The target is a YokE-like PH domain-containing protein from Clostridium, possibly just one domain of it. The site in question spans helices, strands and loops, mixing hydrophobic side chains with charged ones, most of them acidic.

Target sequence: MYFLEDGIFIGNKFIEYIDIRSLDFIEEKNDVFIIKIYYIFLEKDFTVSYKINHDSKSKIEDYINSLSINVNINGE

The starting binder, an antibody Fv: VH: QVQLVQSGAEVKKPGASVKVSCKASGYTAILQLIHWVRQAPGQGLEWMGYIILSRGKTKYNEKFKGKATMTSDTSASTAYMELSSLRSDDTAVYYCARPKQLSQPLAYWGQGTTVTVSS VL: DIVMTQSPSTLSASVGDRVTITCKASQSVSKYLAWYQQKPGKAPKLLISDASTLQSGVPSRFSGSGSGTEFTLTISSLQPDDFATYFCQQYFSWPLTFGQGTKLEIK

Here is the predicted structure of the unmutated complex.
């Protein structure tokens, strides 16, 4: 998963930031988190999920906050 | 505090052009997004497009392609919208607005710029 | 383009009334529906995002519900400050589109 200038490249998909509607961080097990990206493409809802480790979570959160993308965090 | 401050009212003749500015303050996001929305007298709201200030990347409502040109000055945190070949039906209040978070509805609005086109 | 149709176009009501305004989309917009209030000579004010999320500083007498194609804005006990024009707006797909507005008048 990479953050590019205009969007996120994930799972062989390019998702523009402007098309992202929300992000969820879900704790699955110790040091494993799932990021869920809710986005719109061709007038339809989609979700993509990606596993991240604990060391990457805070860096990803900081970058997402700098983009002002809507984030929902379950379980705090 | 988030503020969007627009340039003052304009009175123009048909065939002229006008450039409206929108200065943003109180933002620290990497992507500074400004939308433009118009409201003709006694009418509803029409979305015209958006601009991402840092790159000048735009998306236009097809209705306004060729009429409106959106530009930006990132160092001044300012968006511009130029309307060309003005007609009387371009008379409207033009708002700039932005979401609190990207891809969310418009939480912050400028005061509006009235453009009047009359002979 | 997704057409947003509000009903009624004009609504007359008294202080203390429960008021409901409806917004219909020509196709599903999921929950990506906002409500705005606009008073004469002023910019619109965002009241509700994501169909039902009340914005900070908006009185709790305002509420929203719905998903997909049908949405409602409800004012549980109308106050003098609530006489205004109300717009729905979808942000599911481009271009963003607004309803035609509902003018709420004192009776």

All structures and binding effects described here are computed, and nothing has been measured. Numbering runs sequentially along each chain; binder residues are marked VH or VL, and unmarked residues belong to the target. Each design is built on, and compared with, the best so far, called the reference.

## Design 1: VL 32

The first substitution is VL tyrosine 32 to lysine, replacing a ring that rests against the target's Arg21. The modelled interaction gets much weaker, so the starting design remains the reference.

No reliable pose emerges. A plausible reason is that an aromatic face suits arginine, whereas lysine removes that surface and brings a repelling positive charge.

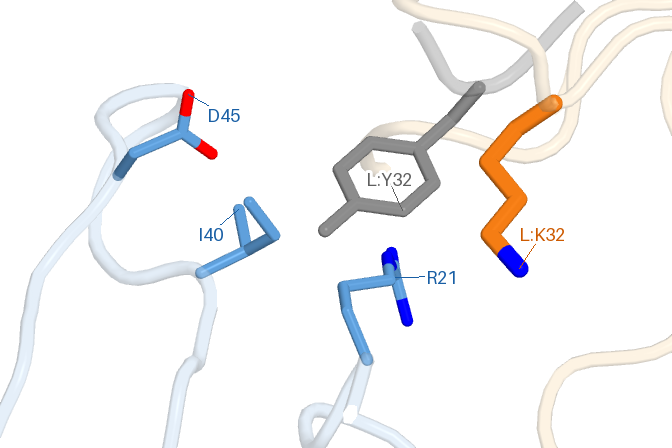
VL tyrosine 32 to lysine near Arg21, Ile40 and Asp45, with the old side chain gray, the new one orange and target residues blue. Here and below, any dashes link polar atoms that lie close in one sampled model; the text goes by what most predictions agree on, which may be fewer bonds.

## Design 2: VH 101, VL 92 and 94

VH glutamine 101 to lysine changes a residue touching Ser68. With it come VL phenylalanine 92 to arginine, where the ring lies against Ile40 and Asp45, and VL tryptophan 94 to arginine, where it touches Ile18 and hydrogen-bonds to Asp19. The combination is predicted to strengthen binding and becomes the reference.

VL Arg92 keeps the Ile40 contact, hydrogen-bonds to the Glu43 backbone and forms a salt bridge with Asp45. VL Arg94 pairs with Asp19, and VH Lys101 still touches Ser68. Matching the acids probably outweighs placing VL Arg92 near Arg21, though no substitution is tested alone.

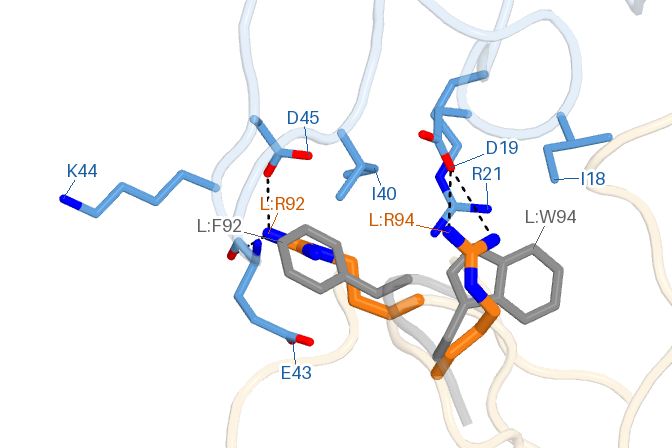
VL phenylalanine 92 and tryptophan 94, each changed to arginine, near Asp19, Arg21 and Asp45.

## Design 3: VH 29, 55 and 103

Here VH takes alanine 29 to serine, arginine 55 to histidine and serine 103 to alanine. The old residues, respectively, graze Ser66 and Ser68, form salt bridges with Glu5 and Asp6, and hydrogen-bond to the backbone of Ile18 and Ile20. The set is predicted to be neutral, and the reference stands.

VH Ser29 bonds to the Ser66 backbone, VH His55 touches Glu5, and the VH Ala103 backbone bonds to Arg21. These gains may simply offset the polar contacts given up.

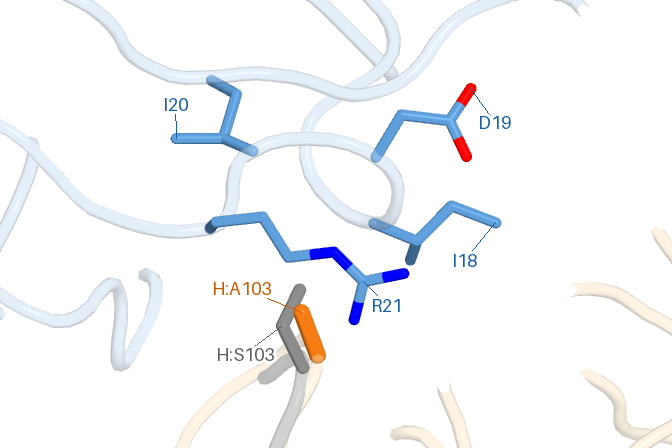
VH serine 103 to alanine beside Ile18, Ile20 and Arg21.

## Design 4: VH 29, 55, 103 and 104

The same three substitutions return, joined by VH glutamine 104 to aspartate, at a position that only just reaches Asn70. This design is superior by the score, and all four substitutions carry forward.

VH Asp104 hydrogen-bonds to Asn70, while VH Ser29 also bonds to Ser68 and VH His55 also touches Asp6. Since only the aspartate separates this from design 3, it earns the credit in this background, probably because its carboxylate is a good acceptor for the asparagine's amide.

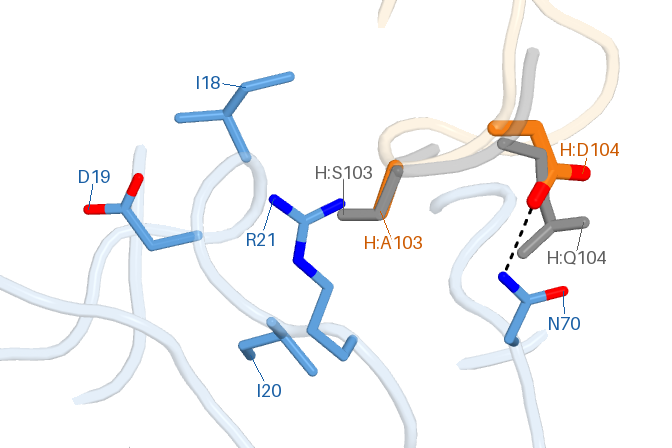
VH serine 103 to alanine and glutamine 104 to aspartate, with Arg21 and Asn70.

## Design 5: VH 33 and 57, VL 27 and 32

VH leucine 33 to valine and lysine 57 to tyrosine alter contacts with Ile18 and Asp6. VL glutamine 27 to arginine sits at the fringe of Glu43, and VL tyrosine 32 to tryptophan lies against Arg21 and Ile40. Predicted binding hardly changes, and none is kept.

VL Arg27 gains a salt bridge with Glu43, but VH Val33 scarcely reaches Ile18, and VH Tyr57 trades the Asp6 salt bridge for a hydrogen bond to Glu16. VL Trp32 preserves the tyrosine's packing, suggesting that another large ring fits there.

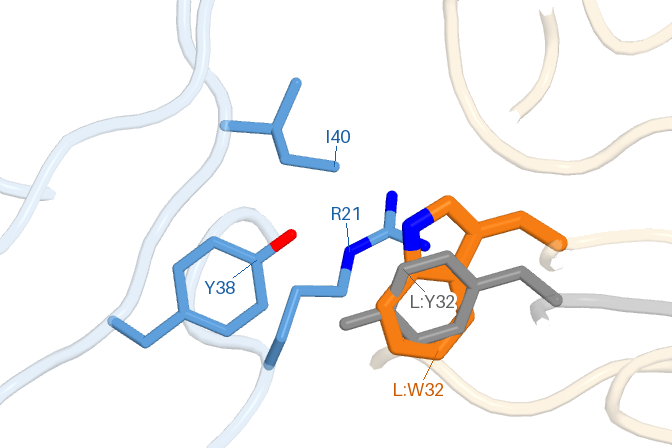
VL tyrosine 32 to tryptophan near Arg21, Tyr38 and Ile40.

## Design 6: VH 29 and 57, VL 32 and 93

This design combines VH serine 29 to methionine and lysine 57 to aspartate with VL tyrosine 32 to arginine and serine 93 to glycine. The outgoing VH residues engage Ser66, Ser68 and Asp6; the VL pair touches Arg21, Ile40 and Glu43. The result is predicted to be strongly deleterious and is set aside.

The binder cannot be placed with confidence. Repulsion is a reasonable suspect, with aspartate introduced near Asp6 and arginine near Arg21.

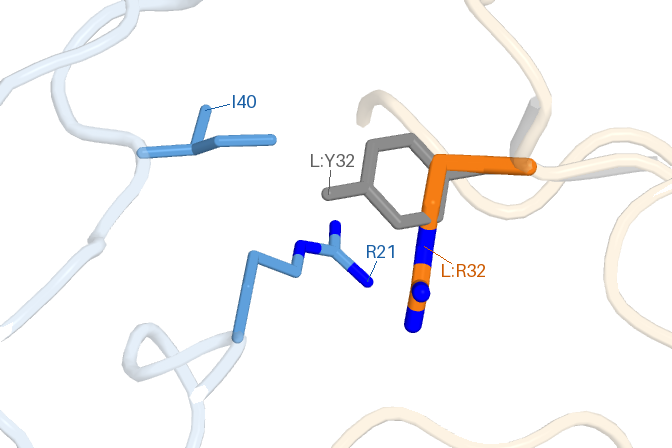
VL tyrosine 32 to arginine, overlaid on the reference pose beside Arg21 and Ile40.

## Design 7: VH 30, 102 and 103

VH isoleucine 30 to methionine replaces a residue lying along Tyr63, Ser66 and Leu67. VH leucine 102 to threonine affects packing with Tyr17 and Ile18, and VH alanine 103 to valine sits at Arg21. Together they are predicted to diminish binding greatly, so the reference holds.

VH Met30 keeps only Leu67 of its packing partners, VH Thr102 shifts its backbone bond from Ser68 to Asn70, and VH Val103 reaches Asp19, Ile20 and Ile40. VH Asp104 loses its bond to Asn70. Despite fresh contacts, the loops seem to settle less favorably.

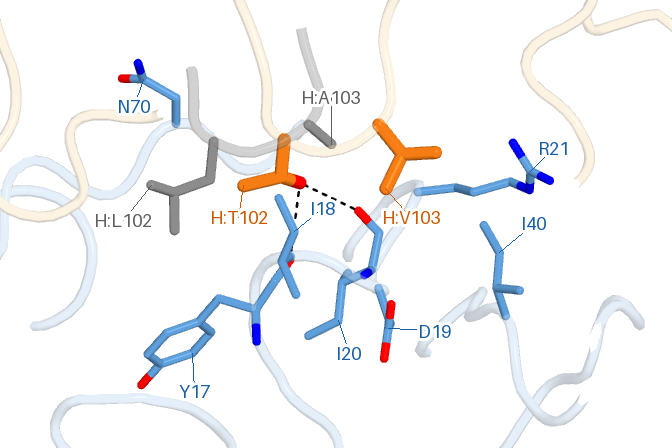
VH leucine 102 to threonine and alanine 103 to valine, near Tyr17, Ile18, Arg21 and Asn70.

## Design 8: VH 55 and 102, VL 92

Next come VH histidine 55 to arginine, beside Glu5 and Asp6; VH leucine 102 to asparagine, on Tyr17 and Ile18; and VL arginine 92 to tyrosine, at the Asp45 salt bridge. The design is inferior by the score and is dropped.

VH Arg55 regains its salt bridges, but VH Asn102 leaves Tyr17, and VL Tyr92 meets Asp45 with packing and a hydrogen bond instead of a charge. Either loss could account for the decline.

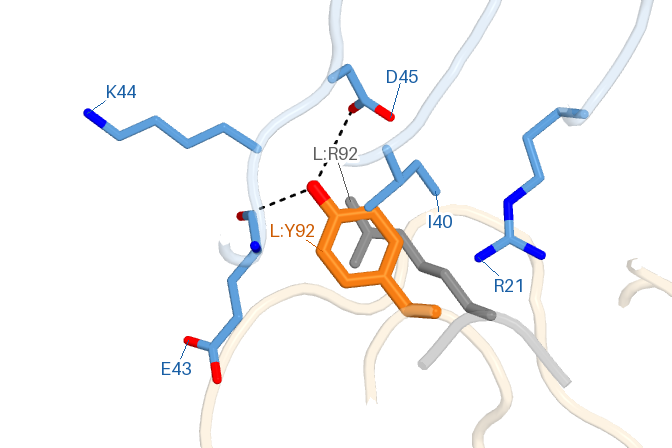
VL arginine 92 to tyrosine among Ile40, Glu43 and Asp45.

## Design 9: VH 102, VL 32, 92 and 94

VH leucine 102 to phenylalanine changes the residue on Tyr17 and Ile18. In VL, tyrosine 32 to phenylalanine, arginine 92 to lysine and arginine 94 to tyrosine change partners of Arg21, Asp45 and Asp19. The modelled interaction gets far weaker, and the reference is unchanged.

Without a trustworthy pose, the cause stays open. Crowding near Tyr17 and losing the charge opposite Asp19 are both candidates.

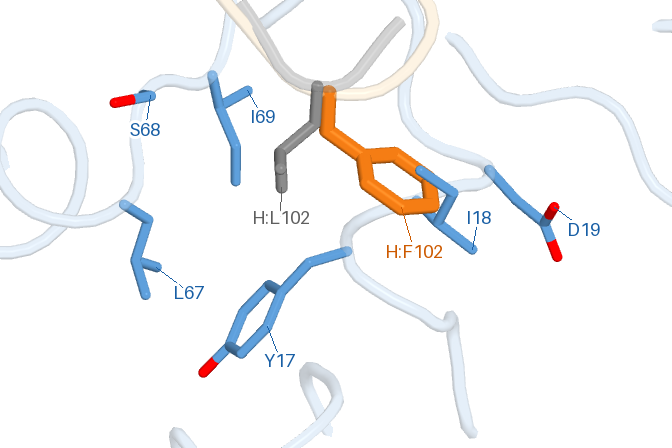
VH leucine 102 to phenylalanine, overlaid on the reference pose near Tyr17, Ile18 and Ser68.

## Design 10: VH 27 and 104, VL 91 and 92

VH tyrosine 27 to serine involves no stable contact, while VH aspartate 104 to histidine replaces a partner of Asn70. VL tyrosine 91 to tryptophan and arginine 92 to tryptophan change residues whose backbones bond to Arg21, the latter also pairing with Asp45. These substitutions are predicted to weaken binding and are not retained.

Both tryptophans keep the backbone bonds, and VL Trp92 packs broadly from Glu43 to Asp45. That surface apparently cannot repay losses that include the Asp45 salt bridge and the hydrogen bond to Asn70, which VH His104 merely touches.

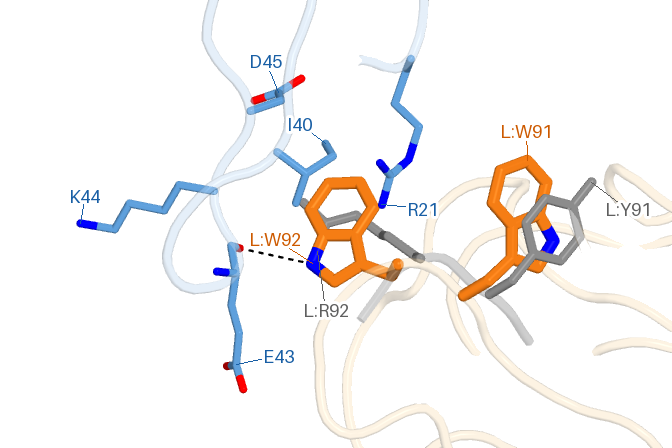
VL tyrosine 91 and arginine 92, each changed to tryptophan, near Arg21, Glu43 and Asp45.

## Design 11: VL 95

VL proline 95 to threonine changes a residue with no lasting target contact. It is predicted to be neutral, so the proline stays.

The threonine makes no steady contact either. Neighboring VL Arg94 picks up a salt bridge with Glu16, without evident benefit.

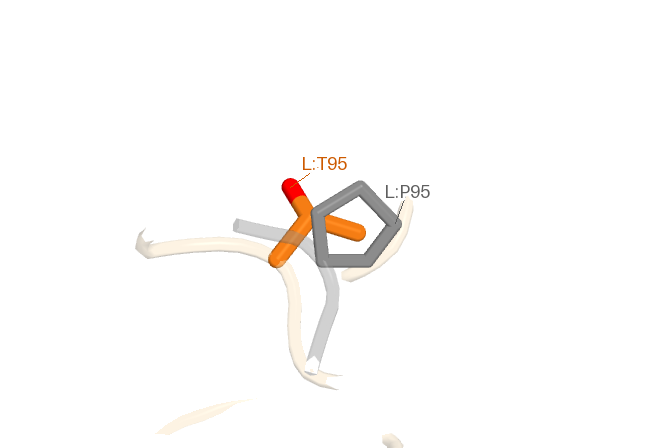
VL proline 95 to threonine, with no target residue close enough to draw.

## Design 12: VH 55

VH histidine 55 to threonine replaces the ring touching Glu5 and Asp6. The modelled interaction stays about as strong, and histidine is retained.

VH Thr55 touches only Glu5, suggesting that the Asp6 contact from this position contributes little.

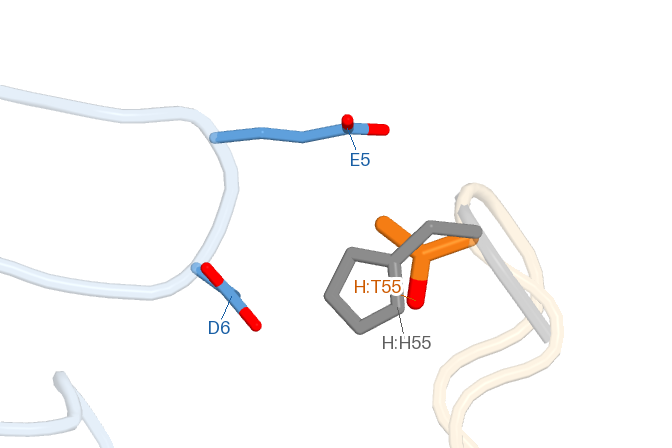
VH histidine 55 to threonine beside Glu5 and Asp6.

## Design 13: VH 102

VH leucine 102 to methionine is made alone. The leucine lies against Tyr17 and Ile18 and shares a backbone hydrogen bond with Ser68. Methionine is predicted to diminish binding and is not adopted.

It keeps all those contacts and adds Ile69, so contacts do not explain the result. Its more flexible side chain may cost more to hold in place.

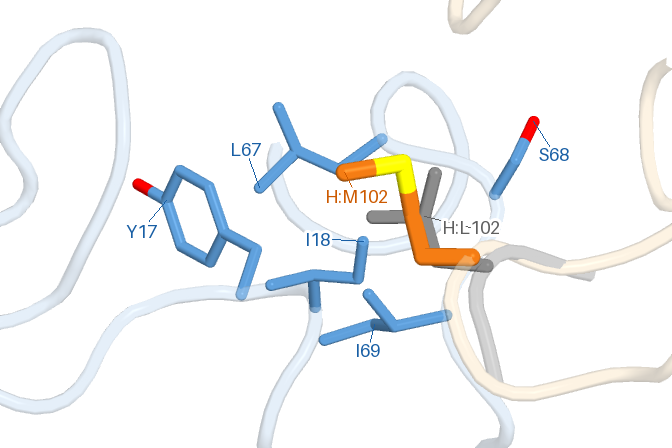
VH leucine 102 to methionine near Tyr17, Ile18 and Ile69.

## Design 14: VH 50 and 101, VL 32

The substitutions are VH tyrosine 50 to threonine, at Ile18; VH lysine 101 to tyrosine, at Ser68 and Asn70; and VL tyrosine 32 to glutamate, at Arg21 and Ile40. By the score, this design is far inferior, and it is discarded.

There is no dependable pose to inspect. Removing aromatic packing from both chains may cost more than a negative charge near Arg21 can return.

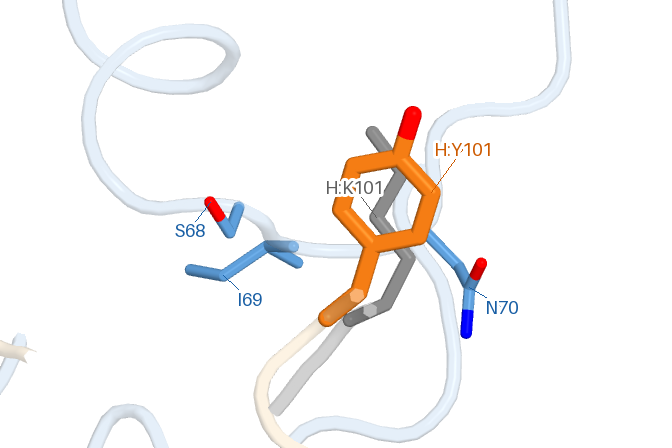
VH lysine 101 to tyrosine, overlaid on the reference pose near Ser68, Ile69 and Asn70.

## Design 15: VH 102

VH leucine 102 to valine shortens the side chain resting on Tyr17 and Ile18. The substitution is predicted to be deleterious, and leucine stays.

Valine holds Ile18 and the Ser68 backbone bond but loses Tyr17. Taken with methionine, this suggests that hydrophobicity alone is insufficient: leucine's reach and shape both seem to matter.

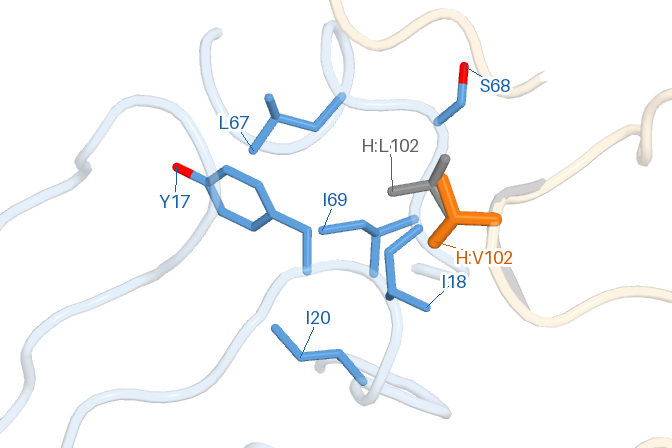
VH leucine 102 to valine near Tyr17, Ile18 and Ser68.

## Design 16: VH 29, 31 and 57, VL 93

VH serine 29 to alanine replaces a partner of Ser66 and Ser68, and VH leucine 31 to phenylalanine a partner of Tyr17 and Leu67. VH lysine 57 to arginine and VL serine 93 to arginine change contacts with Asp6 and Glu43. The modelled interaction gets weaker, leaving the reference in place.

The arginines add salt bridges to Glu16 and Asp45, though VL Arg93 sits near Arg21. Meanwhile VH Ala29 loses the serine's hydrogen bonds, and VH Ile30 and VH Phe31 both leave Leu67. Loosening this loop may outweigh the added charge pairs.

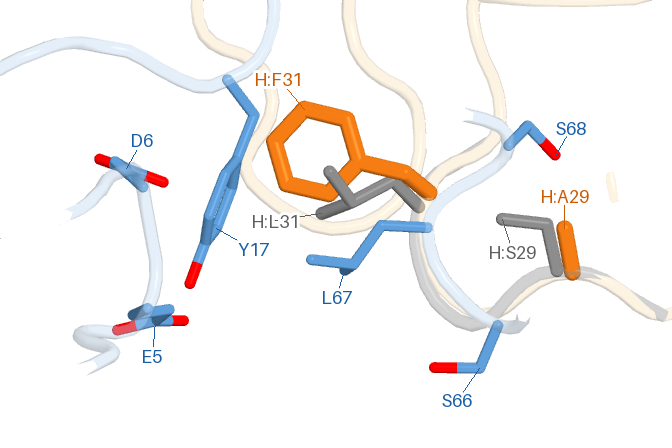
VH leucine 31 to phenylalanine and serine 29 to alanine, near Tyr17, Ser66 and Leu67.

## Design 17: VH 34

VH isoleucine 34 to threonine changes a residue with no persistent target contact. It is predicted to boost binding and gives the new reference.

The threonine makes no stable contact either. The VH Ala103 backbone switches its hydrogen bond from Arg21 to Asn70, while VH Ser29 loses its bond to Ser66 and VH Ile30 leaves Tyr63. An indirect adjustment of the loops is possible, but the contacts offer no clear explanation.

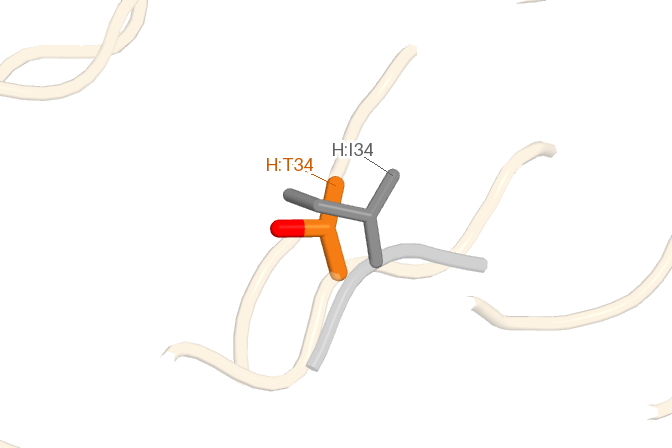
VH isoleucine 34 to threonine, with no target residue close enough to draw.

## Design 18: VH 57 and 103, VL 32 and 92

VH lysine 57 to arginine changes the partner of Asp6, and VH alanine 103 to tyrosine a residue touching Arg21 and Asn70. VL tyrosine 32 to glutamine and arginine 92 to tryptophan replace partners of Arg21 and Asp45. The set is predicted to weaken binding sharply and is not kept.

No convincing pose results. Crowding from VH Tyr103, the missing ring beside Arg21 and the lost charge near Asp45 could all contribute.

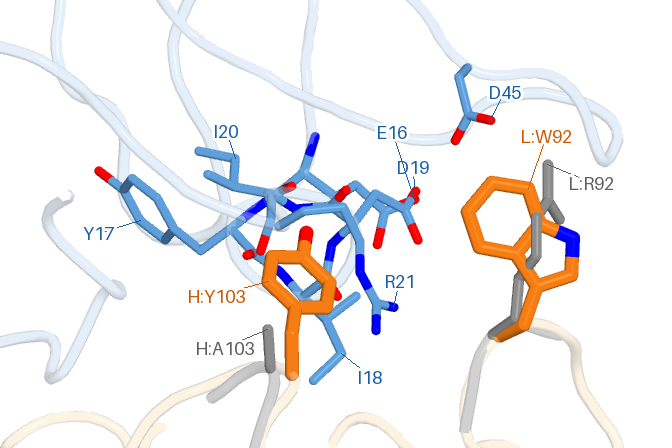
VH alanine 103 to tyrosine and VL arginine 92 to tryptophan, overlaid on the reference pose near Asp19, Arg21 and Asp45.

## What the predictions favor

Design 17 is the best overall, with far stronger predicted binding than the start. It carries VH Ser29, Thr34, His55, Lys101, Ala103 and Asp104, plus VL Arg92 and Arg94.

Its sequence: VH: QVQLVQSGAEVKKPGASVKVSCKASGYTSILQLTHWVRQAPGQGLEWMGYIILSHGKTKYNEKFKGKATMTSDTSASTAYMELSSLRSDDTAVYYCARPKKLADPLAYWGQGTTVTVSS VL: DIVMTQSPSTLSASVGDRVTITCKASQSVSKYLAWYQQKPGKAPKLLISDASTLQSGVPSRFSGSGSGTEFTLTISSLQPDDFATYFCQQYRSRPLTFGQGTKLEIK

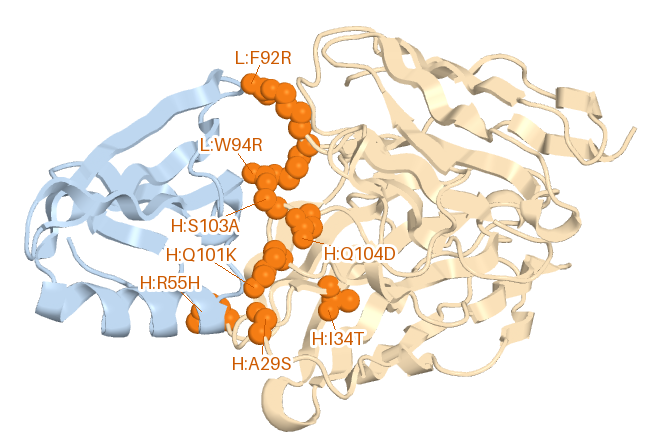
The final complex, with the target pale blue, the binder pale orange and side chains that differ from the start as orange spheres.

In this confidently modelled interface, VH Ile30, Leu31, Leu33, Tyr50 and Leu102 cover the target's hydrophobic Tyr17, Ile18 and Leu67. The clearest preference is for leucine at VH 102, over both methionine and valine. Against Arg21, the predictions favor tyrosine at VL 32, with tryptophan apparently tolerated; phenylalanine appears only in a poorly scoring combination.

Around that packing, they favor aspartate at VH 104 for Asn70 and, on evidence from combined substitutions, arginines at VL 92 and 94 for Asp45 and Asp19. VH 55 is more permissive, and threonine at VH 34 helps without steady contact.

The predictions disfavor lysine at VL 32, as well as combinations that remove the ring there, enlarge VH Ala103 or replace VL Arg92 with an aromatic residue. Extra contacts alone do not reliably improve predicted binding, so the favored approach is to preserve the hydrophobic fit and match the polar groups around it.